# Side-chain changes in a minibinder against an ArsR family regulator

The surface this binder covers is mostly helical, with exposed leucine and aromatic side chains bordered by charged residues and a short loop. It belongs to an ArsR family transcriptional regulator from the TACK group of archaea. The binder has 90 residues and meets the target with three helices. Every gain, loss and tie described here, like every structure, is a computed estimate rather than a measurement.

Target sequence, possibly one domain of the protein: MSELYARIMANDVQKEIIKNLKEGEKTTSQLTEAINKLTPTGIPPLTVYLQAWFLEQKGLISSTGEGIERTYRLTDKWKELEAQAQKS

Starting binder: SSSSKSKELREALKEFREKLRQLVRAAKSGDPEAFDKAAKDLKKLVKKIVELAIELGLEDEAEFILEAIMDEVLDEEDEDEEEERRRRHR

This is the structural model for those sequences.
């Protein structure tokens, strides 16, 4: 689904979540810190939590934990989506 | 019947705004059980919104609207926090 891949990569926060999770599992705080190094204003951890949840709803990442501080990881569905999108 | 489902979708999107505000308040309380309950309620509502949107052929539009509402609510909370900080200092 190349349209889904394109939508994710056009969403700055979702794109950065994915990029960081390619390096391994990350927490909400770790993702927020990494994203905030890229912008002078930064974003709140709740934004990261909600954007990550939209990715999780689509099966592209998964998470464990309680409250806002969750640990996230990429799924096989994301790997298949990215591989298919890069062939075009 | 599609008119009725369209009304349901619009009402659910209005409820999403309110439930999102509740999640923000729960996050500020520092109580992880309150946060998880508010998050569970919000997630159930979003699943309902997605199901209605799929039935109406509007899944992409609904996602766009959800992200717009999320941006709006989170921007409002940033502004409210700045005002409260200023008030606490005077």
């Amino acid at each position: 689904m190349s349209e889904l891949y394109a939508r994710i990569m056009a969403n700055d926060v979702q794109k950065e979540i994915i990029k960081n999770l390619k390096e391994g599992e990350k927490t909400t705080s770790q993702l927020t810190e990494a994203i905030n190094k890229l912008t002078p204003t930064g974003i709140p951890p709740l934004t990261v939590y909600l954007q990550a949840w939209f990715l999780e709803q689509k099966g592209l990442i998964s998470s464990t934990g309680e409250g806002i501080e969750r640990t996230y990881r990429l799924t096989d569905k994301w790997k298949e989506l990215e591989a298919q999108a890069q062939k075009s | 019947s599609s008119s009725s489902k369209s009304k349901e979708l619009r009402e659910a999107l209005k409820e999403f705004r309110e439930k999102l505000r509740q999640l923000v308040r729960a996050a500020k309380s520092g109580d992880p059980e309150a946060f998880d309950k508010a998050a569970k309620d919000l997630k159930k509502l979003v699943k309902k919104i997605v199901e209605l949107a799929i039935e109406l052929g509007l899944e992409d539009e609904a996602e766009f609207i959800l992200e717009a509402i999320m941006d709006e609510v989170l921007d409002e909370e940033d502004e409210d926090e700045e005002e409260e900080r200023r008030r606490r200092h005077r």

In the starting model, binder helix 1 rests on target Leu46 and Leu50, while helix 2 covers target Tyr49, Trp53 and the loop at Gly67. Helix 3 crosses target Phe54 and forms salt bridges with target Arg7 and Lys58. Each step alters the best binder so far, called the parent, and is compared with it.

Step 1. The change p.Asp36Glu comes out behind in the prediction. In the parent, Asp36 of helix 2 forms a hydrogen bond with the backbone of target Gly67. Glutamate keeps the charge but adds a methylene group, which may carry the carboxylate past that partner. The variant cannot be placed reliably on the target, and aspartate stays.

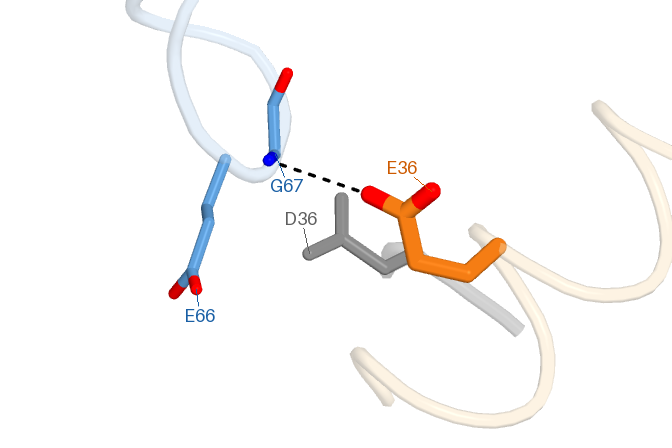
The p.Asp36Glu site beside target Glu66 and Gly67, with the old side chain in gray, the new one in orange and target residues in blue. These views use one predicted model apiece and draw its polar contacts as dashes; only those that persist from model to model count as bonds in the text.

Step 2. With p.Glu77Tyr, the design falls behind the parent. Glu77 in binder helix 3 has no lasting contact with the target, and the tyrosine variant has no dependable binding geometry. The contacts do not explain this loss, and the change is dropped.

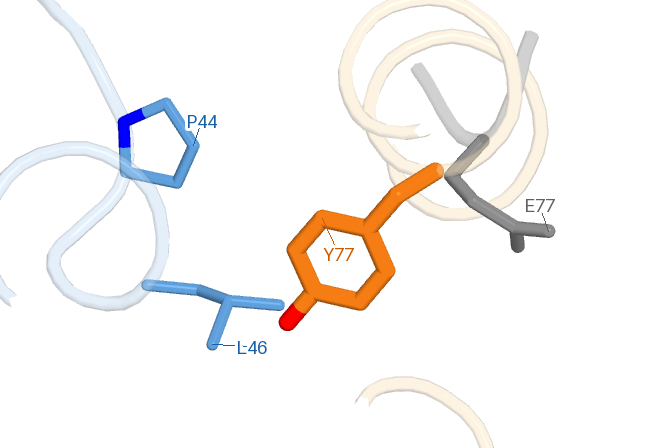
The change p.Glu77Tyr, with target Pro44 and Leu46.

Step 3. The pair p.Leu23Phe + p.Phe35Tyr comes out far behind. Leu23 in binder helix 1 leans on target Leu46, and Phe35 in helix 2 touches target Leu46, Tyr49, Gly67 and Ile68. Both replacements add bulk around the same patch, so crowding is plausible. However, the variant's placement is uncertain, and this step cannot divide the blame.

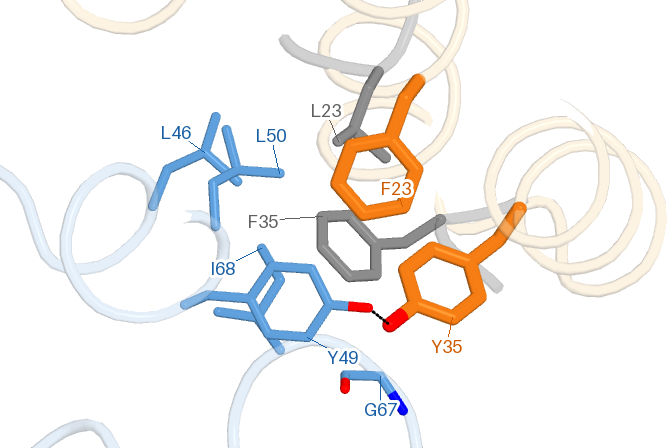
The changes p.Leu23Phe + p.Phe35Tyr among target Leu46, Tyr49, Leu50, Gly67 and Ile68.

Step 4. The prediction puts p.Arg25Gln ahead, making it the new parent. Neither side chain at this helix 1 position holds a steady contact with the target. Elsewhere, binder Asp60 no longer lies near the like charge of target Glu3, and binder Met70 leaves target Gln51. Reduced repulsion might contribute, but no direct contact accounts for the gain.

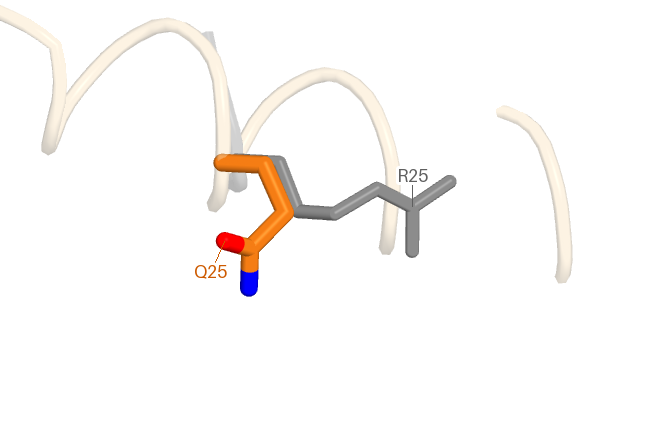
The p.Arg25Gln site, with no target residue near enough to draw.

Step 5. Making p.Glu67Arg leaves the design far behind. In the current parent, Glu67 of helix 3 forms a hydrogen bond with target Gln51; with arginine, the model finds no convincing arrangement. A longer, positive side chain probably fits poorly on a target surface that already carries Arg7 and Lys58.

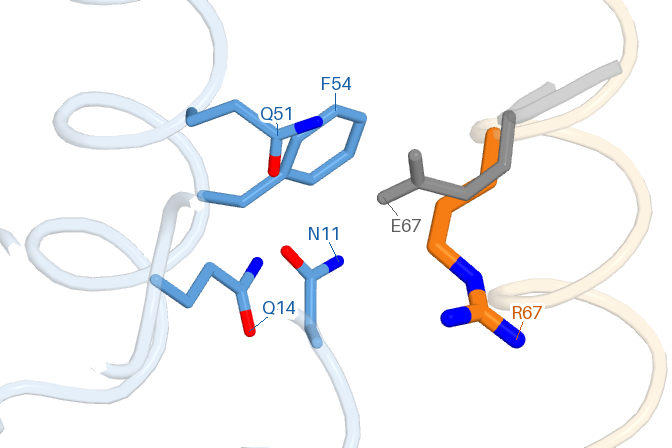
The change p.Glu67Arg near target Asn11, Gln14, Gln51 and Phe54.

Step 6. On its own, p.Leu23Tyr comes out far behind in the prediction. The parent's leucine rests against target Leu46, whereas the tyrosine variant cannot be positioned with confidence. Together with step 3, this suggests that an aromatic ring is too large or too rigid for this part of helix 1.

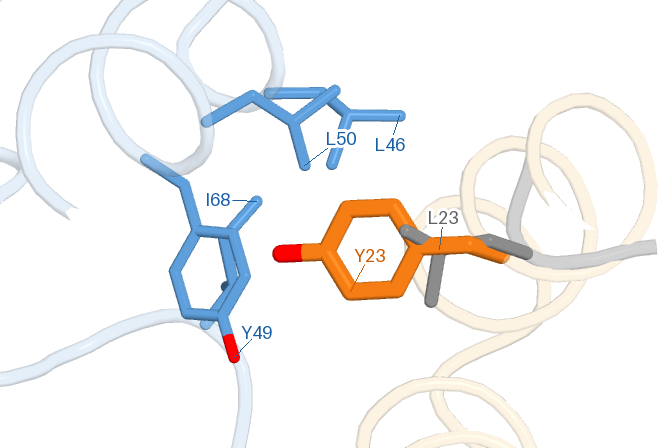
The p.Leu23Tyr variant laid onto the parent's pose, with target Leu46, Tyr49, Leu50 and Ile68.

Step 7. Together, p.Asp60Asn + p.Met70Gln finish far behind. In helix 3, binder residue 60 trades a salt bridge with target Arg7 for a hydrogen bond to target Glu3. Binder residue 70 still touches target Leu50 but leaves Phe54, and it takes over the hydrogen bond to target Gln51 from binder Glu67. Binder Leu66 gains contact with target Phe54. The lost charge pair, a polar amide on a hydrophobic patch, or both could explain the result.

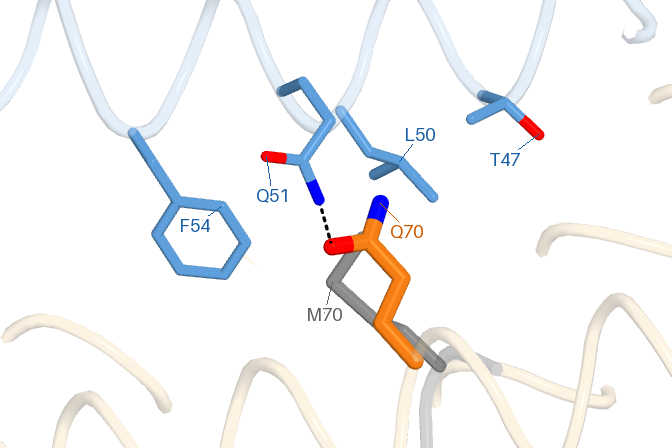
The change p.Met70Gln, with target Thr47, Leu50, Gln51 and Phe54.

Step 8. The combination p.Leu20Ile + p.Asp36Lys also lands far behind. In the parent, Leu20 only grazes target Leu50, while Asp36 bonds to the backbone of target Gly67. No trustworthy complex emerges for the variant. Lysine cannot accept a hydrogen bond as aspartate does, and isoleucine's branching is less suited to a helix, so either change may be costly.

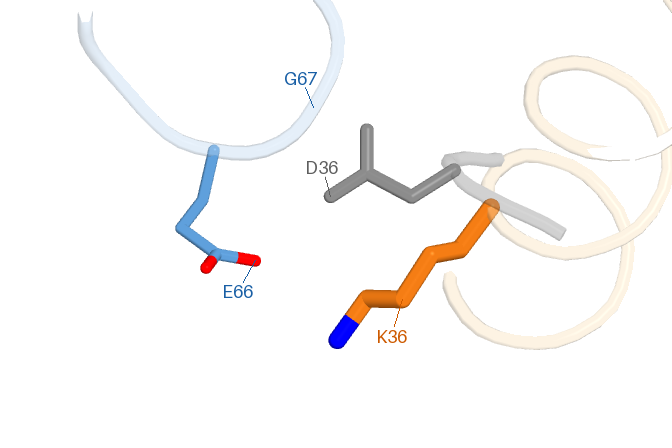
The change p.Asp36Lys beside target Glu66 and Gly67.

Step 9. With p.Lys43Phe, the prediction drops far behind the parent. Lys43 in binder helix 2 lies against target Tyr49 and Trp53 and forms a hydrogen bond with that tyrosine. Phenylalanine offers hydrophobic surface but lacks the flexible chain and polar tip, which may matter beside these rings. Its own contacts remain unresolved.

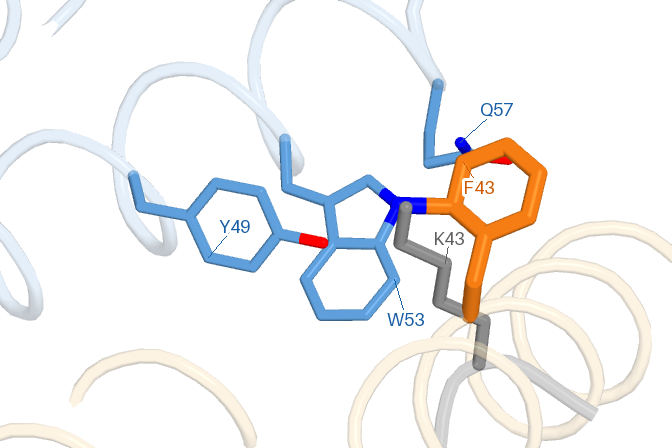
The change p.Lys43Phe, with target Tyr49, Trp53 and Gln57.

Step 10. The change p.Glu63Met comes out far behind. Glu63 in binder helix 3 forms salt bridges with target Arg7 and Lys58, whereas methionine simply lies against target Phe54 and Lys58. Packing grows elsewhere around target Leu50 and Phe54, but binder Leu23 loses target Leu46 and binder Lys43 loses target Tyr49. Hydrophobic contact appears to be a poor substitute for negative charge here.

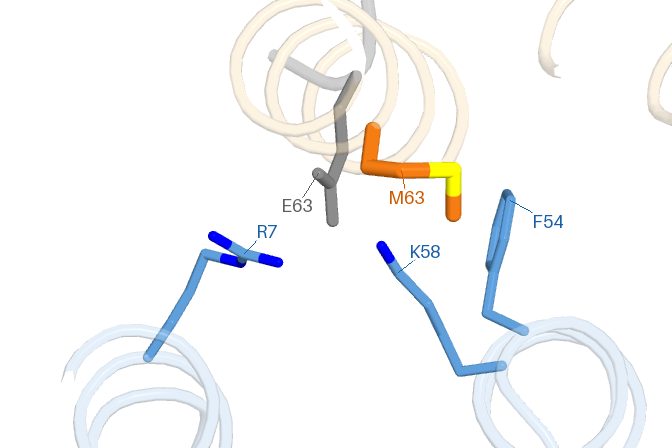
The change p.Glu63Met among target Arg7, Phe54 and Lys58.

Step 11. The variant p.Phe35Leu comes out ahead in the prediction and becomes the parent. The smaller side chain keeps target Tyr49, Gly67 and Ile68 but releases Leu46, and the binder shifts. Binder Leu42 now reaches target Trp53, and binder Glu67 pairs with target Lys58. In exchange, binder Leu23 and Lys43 lose target Leu46 and Tyr49, respectively, and binder Asp60 again approaches target Glu3. Less bulk beside the loop may let the whole binder settle more favorably.

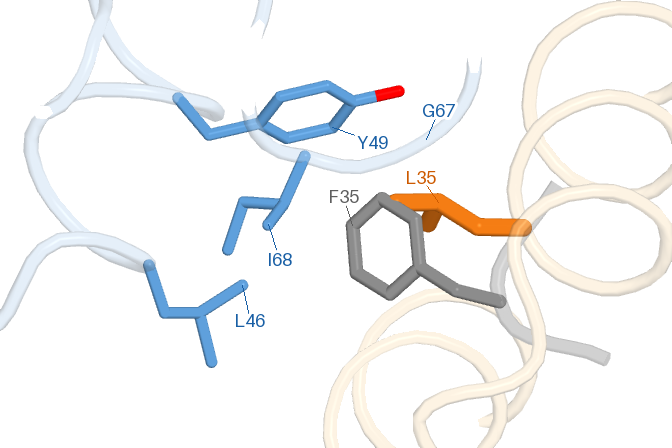
The change p.Phe35Leu, with target Leu46, Tyr49, Gly67 and Ile68.

Step 12. Introducing p.Leu42Phe + p.Glu67Asp puts the design far behind. Both changes affect newly formed contacts, those of binder Leu42 with target Trp53 and binder Glu67 with target Lys58. A ring might crowd the tryptophan, and a shorter acid might miss the lysine. With both changed at once and no reliable placement, the cause stays open.

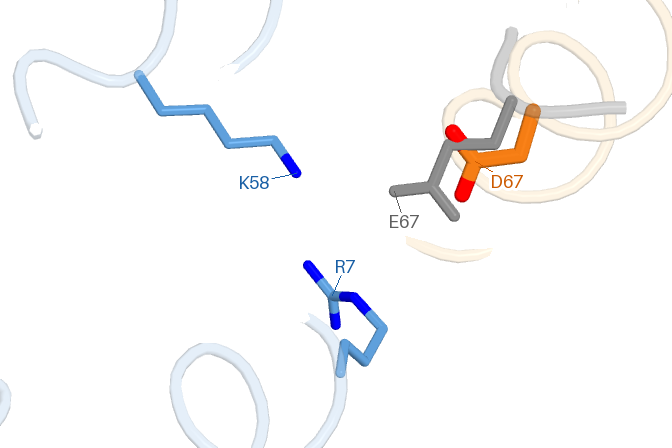
The change p.Glu67Asp, with the variant laid onto the parent's pose beside target Arg7 and Lys58.

Step 13. The prediction places p.Phe16Arg far behind. Phe16 in binder helix 1 only brushes target Phe54, and the arginine variant has no well-defined position on the target. So light a contact hardly explains the loss. The ring may instead support the packing of the binder's own helices, where a charge would be disruptive.

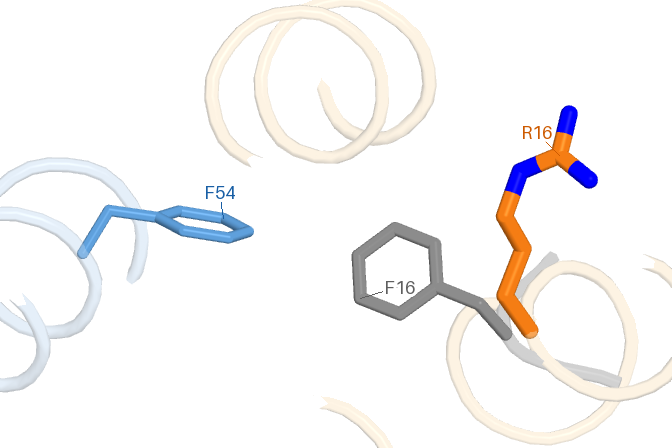
The change p.Phe16Arg near target Phe54.

Step 14. The pair p.Ala27Gly + p.Glu63Asp comes out ahead, and both changes pass into the parent. By this stage binder Glu63 makes only marginal contact with target Lys58, whereas Asp63 forms salt bridges with target Arg7 and Lys58. Binder residue 27 skims target Leu46 before and after, while binder Val24 and Leu74 lose target Leu46 and Thr47, respectively. The restored charge pairing is a plausible cause, though the glycine's share cannot be separated.

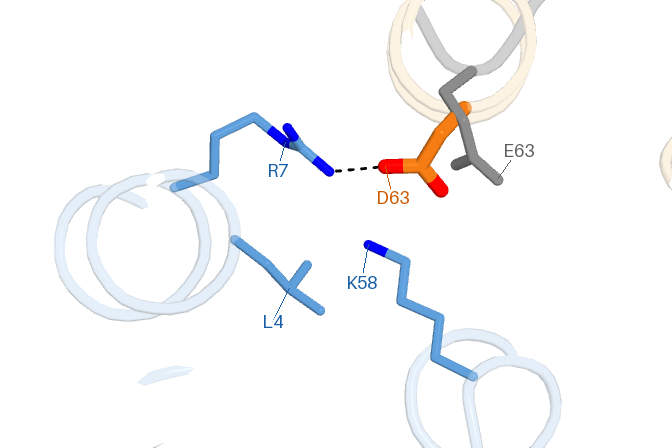
The change p.Glu63Asp, with target Leu4, Arg7 and Lys58.

Step 15. With p.Met70Phe, the design moves ahead and becomes the parent. Methionine at this helix 3 position touches target Phe54, while phenylalanine spans target Leu50, Gln51 and Phe54. Binder Leu23 also gains target Trp53, and binder Glu67 settles against target Arg7. A broad hydrophobic ring seems to cover this patch well, which is consistent with the loss when glutamine is part of step 7.

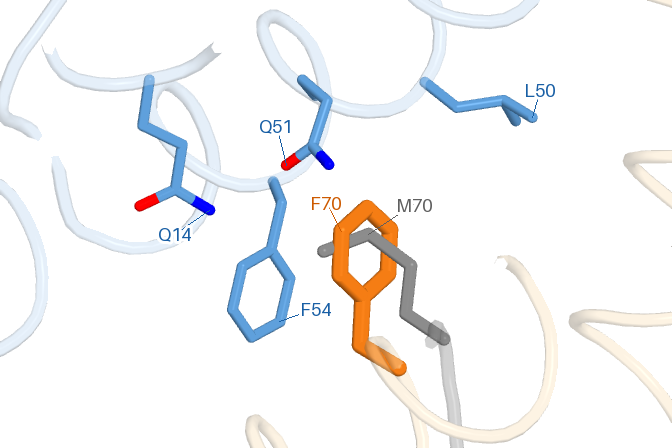
The change p.Met70Phe among target Gln14, Leu50, Gln51 and Phe54.

Step 16. The change p.Glu81Val comes out about level, so the parent is retained. Neither residue, late in binder helix 3, engages the target steadily. The salt bridge from binder Asp63 to target Lys58, absent in the current parent, returns without a clear benefit.

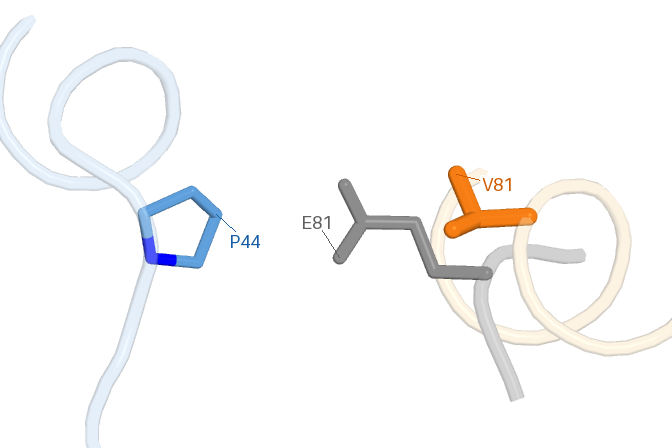
The change p.Glu81Val near target Pro44.

Step 17. Combining p.Leu66Ala + p.Glu67Gln sends the design far behind in the prediction. Alanine scarcely reaches target Phe54, against which binder Leu66 sits in the parent. Glutamine keeps contact with that ring but loses the glutamate's salt bridges to target Arg7 and Lys58. The binder shifts, and its Asp36 comes away from target Glu66. Reduced packing and lost charge may both contribute.

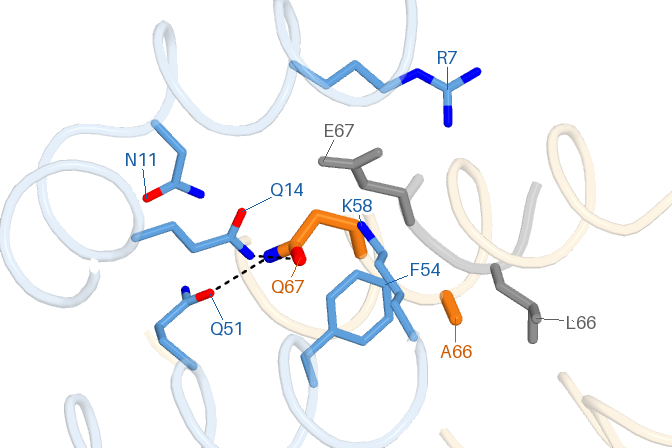
The changes p.Leu66Ala + p.Glu67Gln, with target Arg7, Asn11, Gln14, Gln51, Phe54 and Lys58.

Step 18. The reversal p.Leu35Phe comes out far behind, and leucine stays. The ring regains target Leu46 and keeps Tyr49 and Ile68, but loses Gly67. Binder Val46 picks up target Trp53, while binder Leu23, Val24 and Asp36 lose their packing against target Trp53, Leu50 and Glu66, respectively. As in step 11, the size of binder residue 35 appears to affect how the rest of the interface sits.

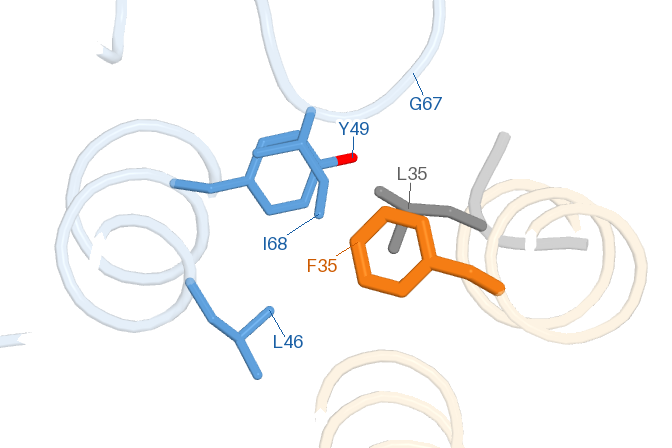
The change p.Leu35Phe, with target Leu46, Tyr49, Gly67 and Ile68.

The best design overall is the one made in step 15. It carries p.Arg25Gln + p.Ala27Gly + p.Phe35Leu + p.Glu63Asp + p.Met70Phe, comes out far ahead of the start in the prediction, and has a confidently modelled interface.

Final binder: SSSSKSKELREALKEFREKLRQLVQAGKSGDPEALDKAAKDLKKLVKKIVELAIELGLEDEADFILEAIFDEVLDEEDEDEEEERRRRHR

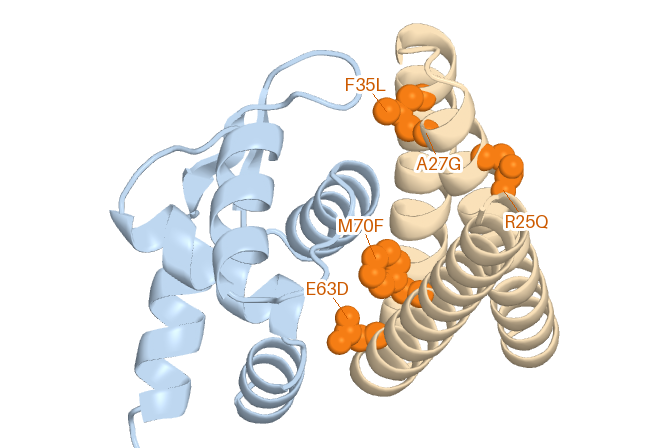
The whole final complex, with the target in pale blue, the binder in pale orange and side chains that differ from the start as orange spheres.

The predictions favor hydrophobic cover over target Leu50, Trp53 and Phe54. Binder Phe70 supplies a broad ring there, supported by Phe16, Leu23, Val24, Leu42, Leu66 and Leu74. Beside the target loop they favor compact side chains: leucine at binder position 35, and aspartate at 36 to meet the backbone of target Gly67. Facing target Arg7 and Lys58 they favor acids, with binder Asp63 and Glu67 the best pairing tried.

The same predictions argue against aromatic rings at binder positions 23, 35 and 43, arginine at 16 or 67, and a hydrophobic replacement for the acid at 63. Evidence against a ring at 42, alanine at 66 or glutamine at 70 is less direct, because each comes with a second change. Overall, the favored binder fills the hydrophobic patch and answers the positive charges next to it without crowding the loop.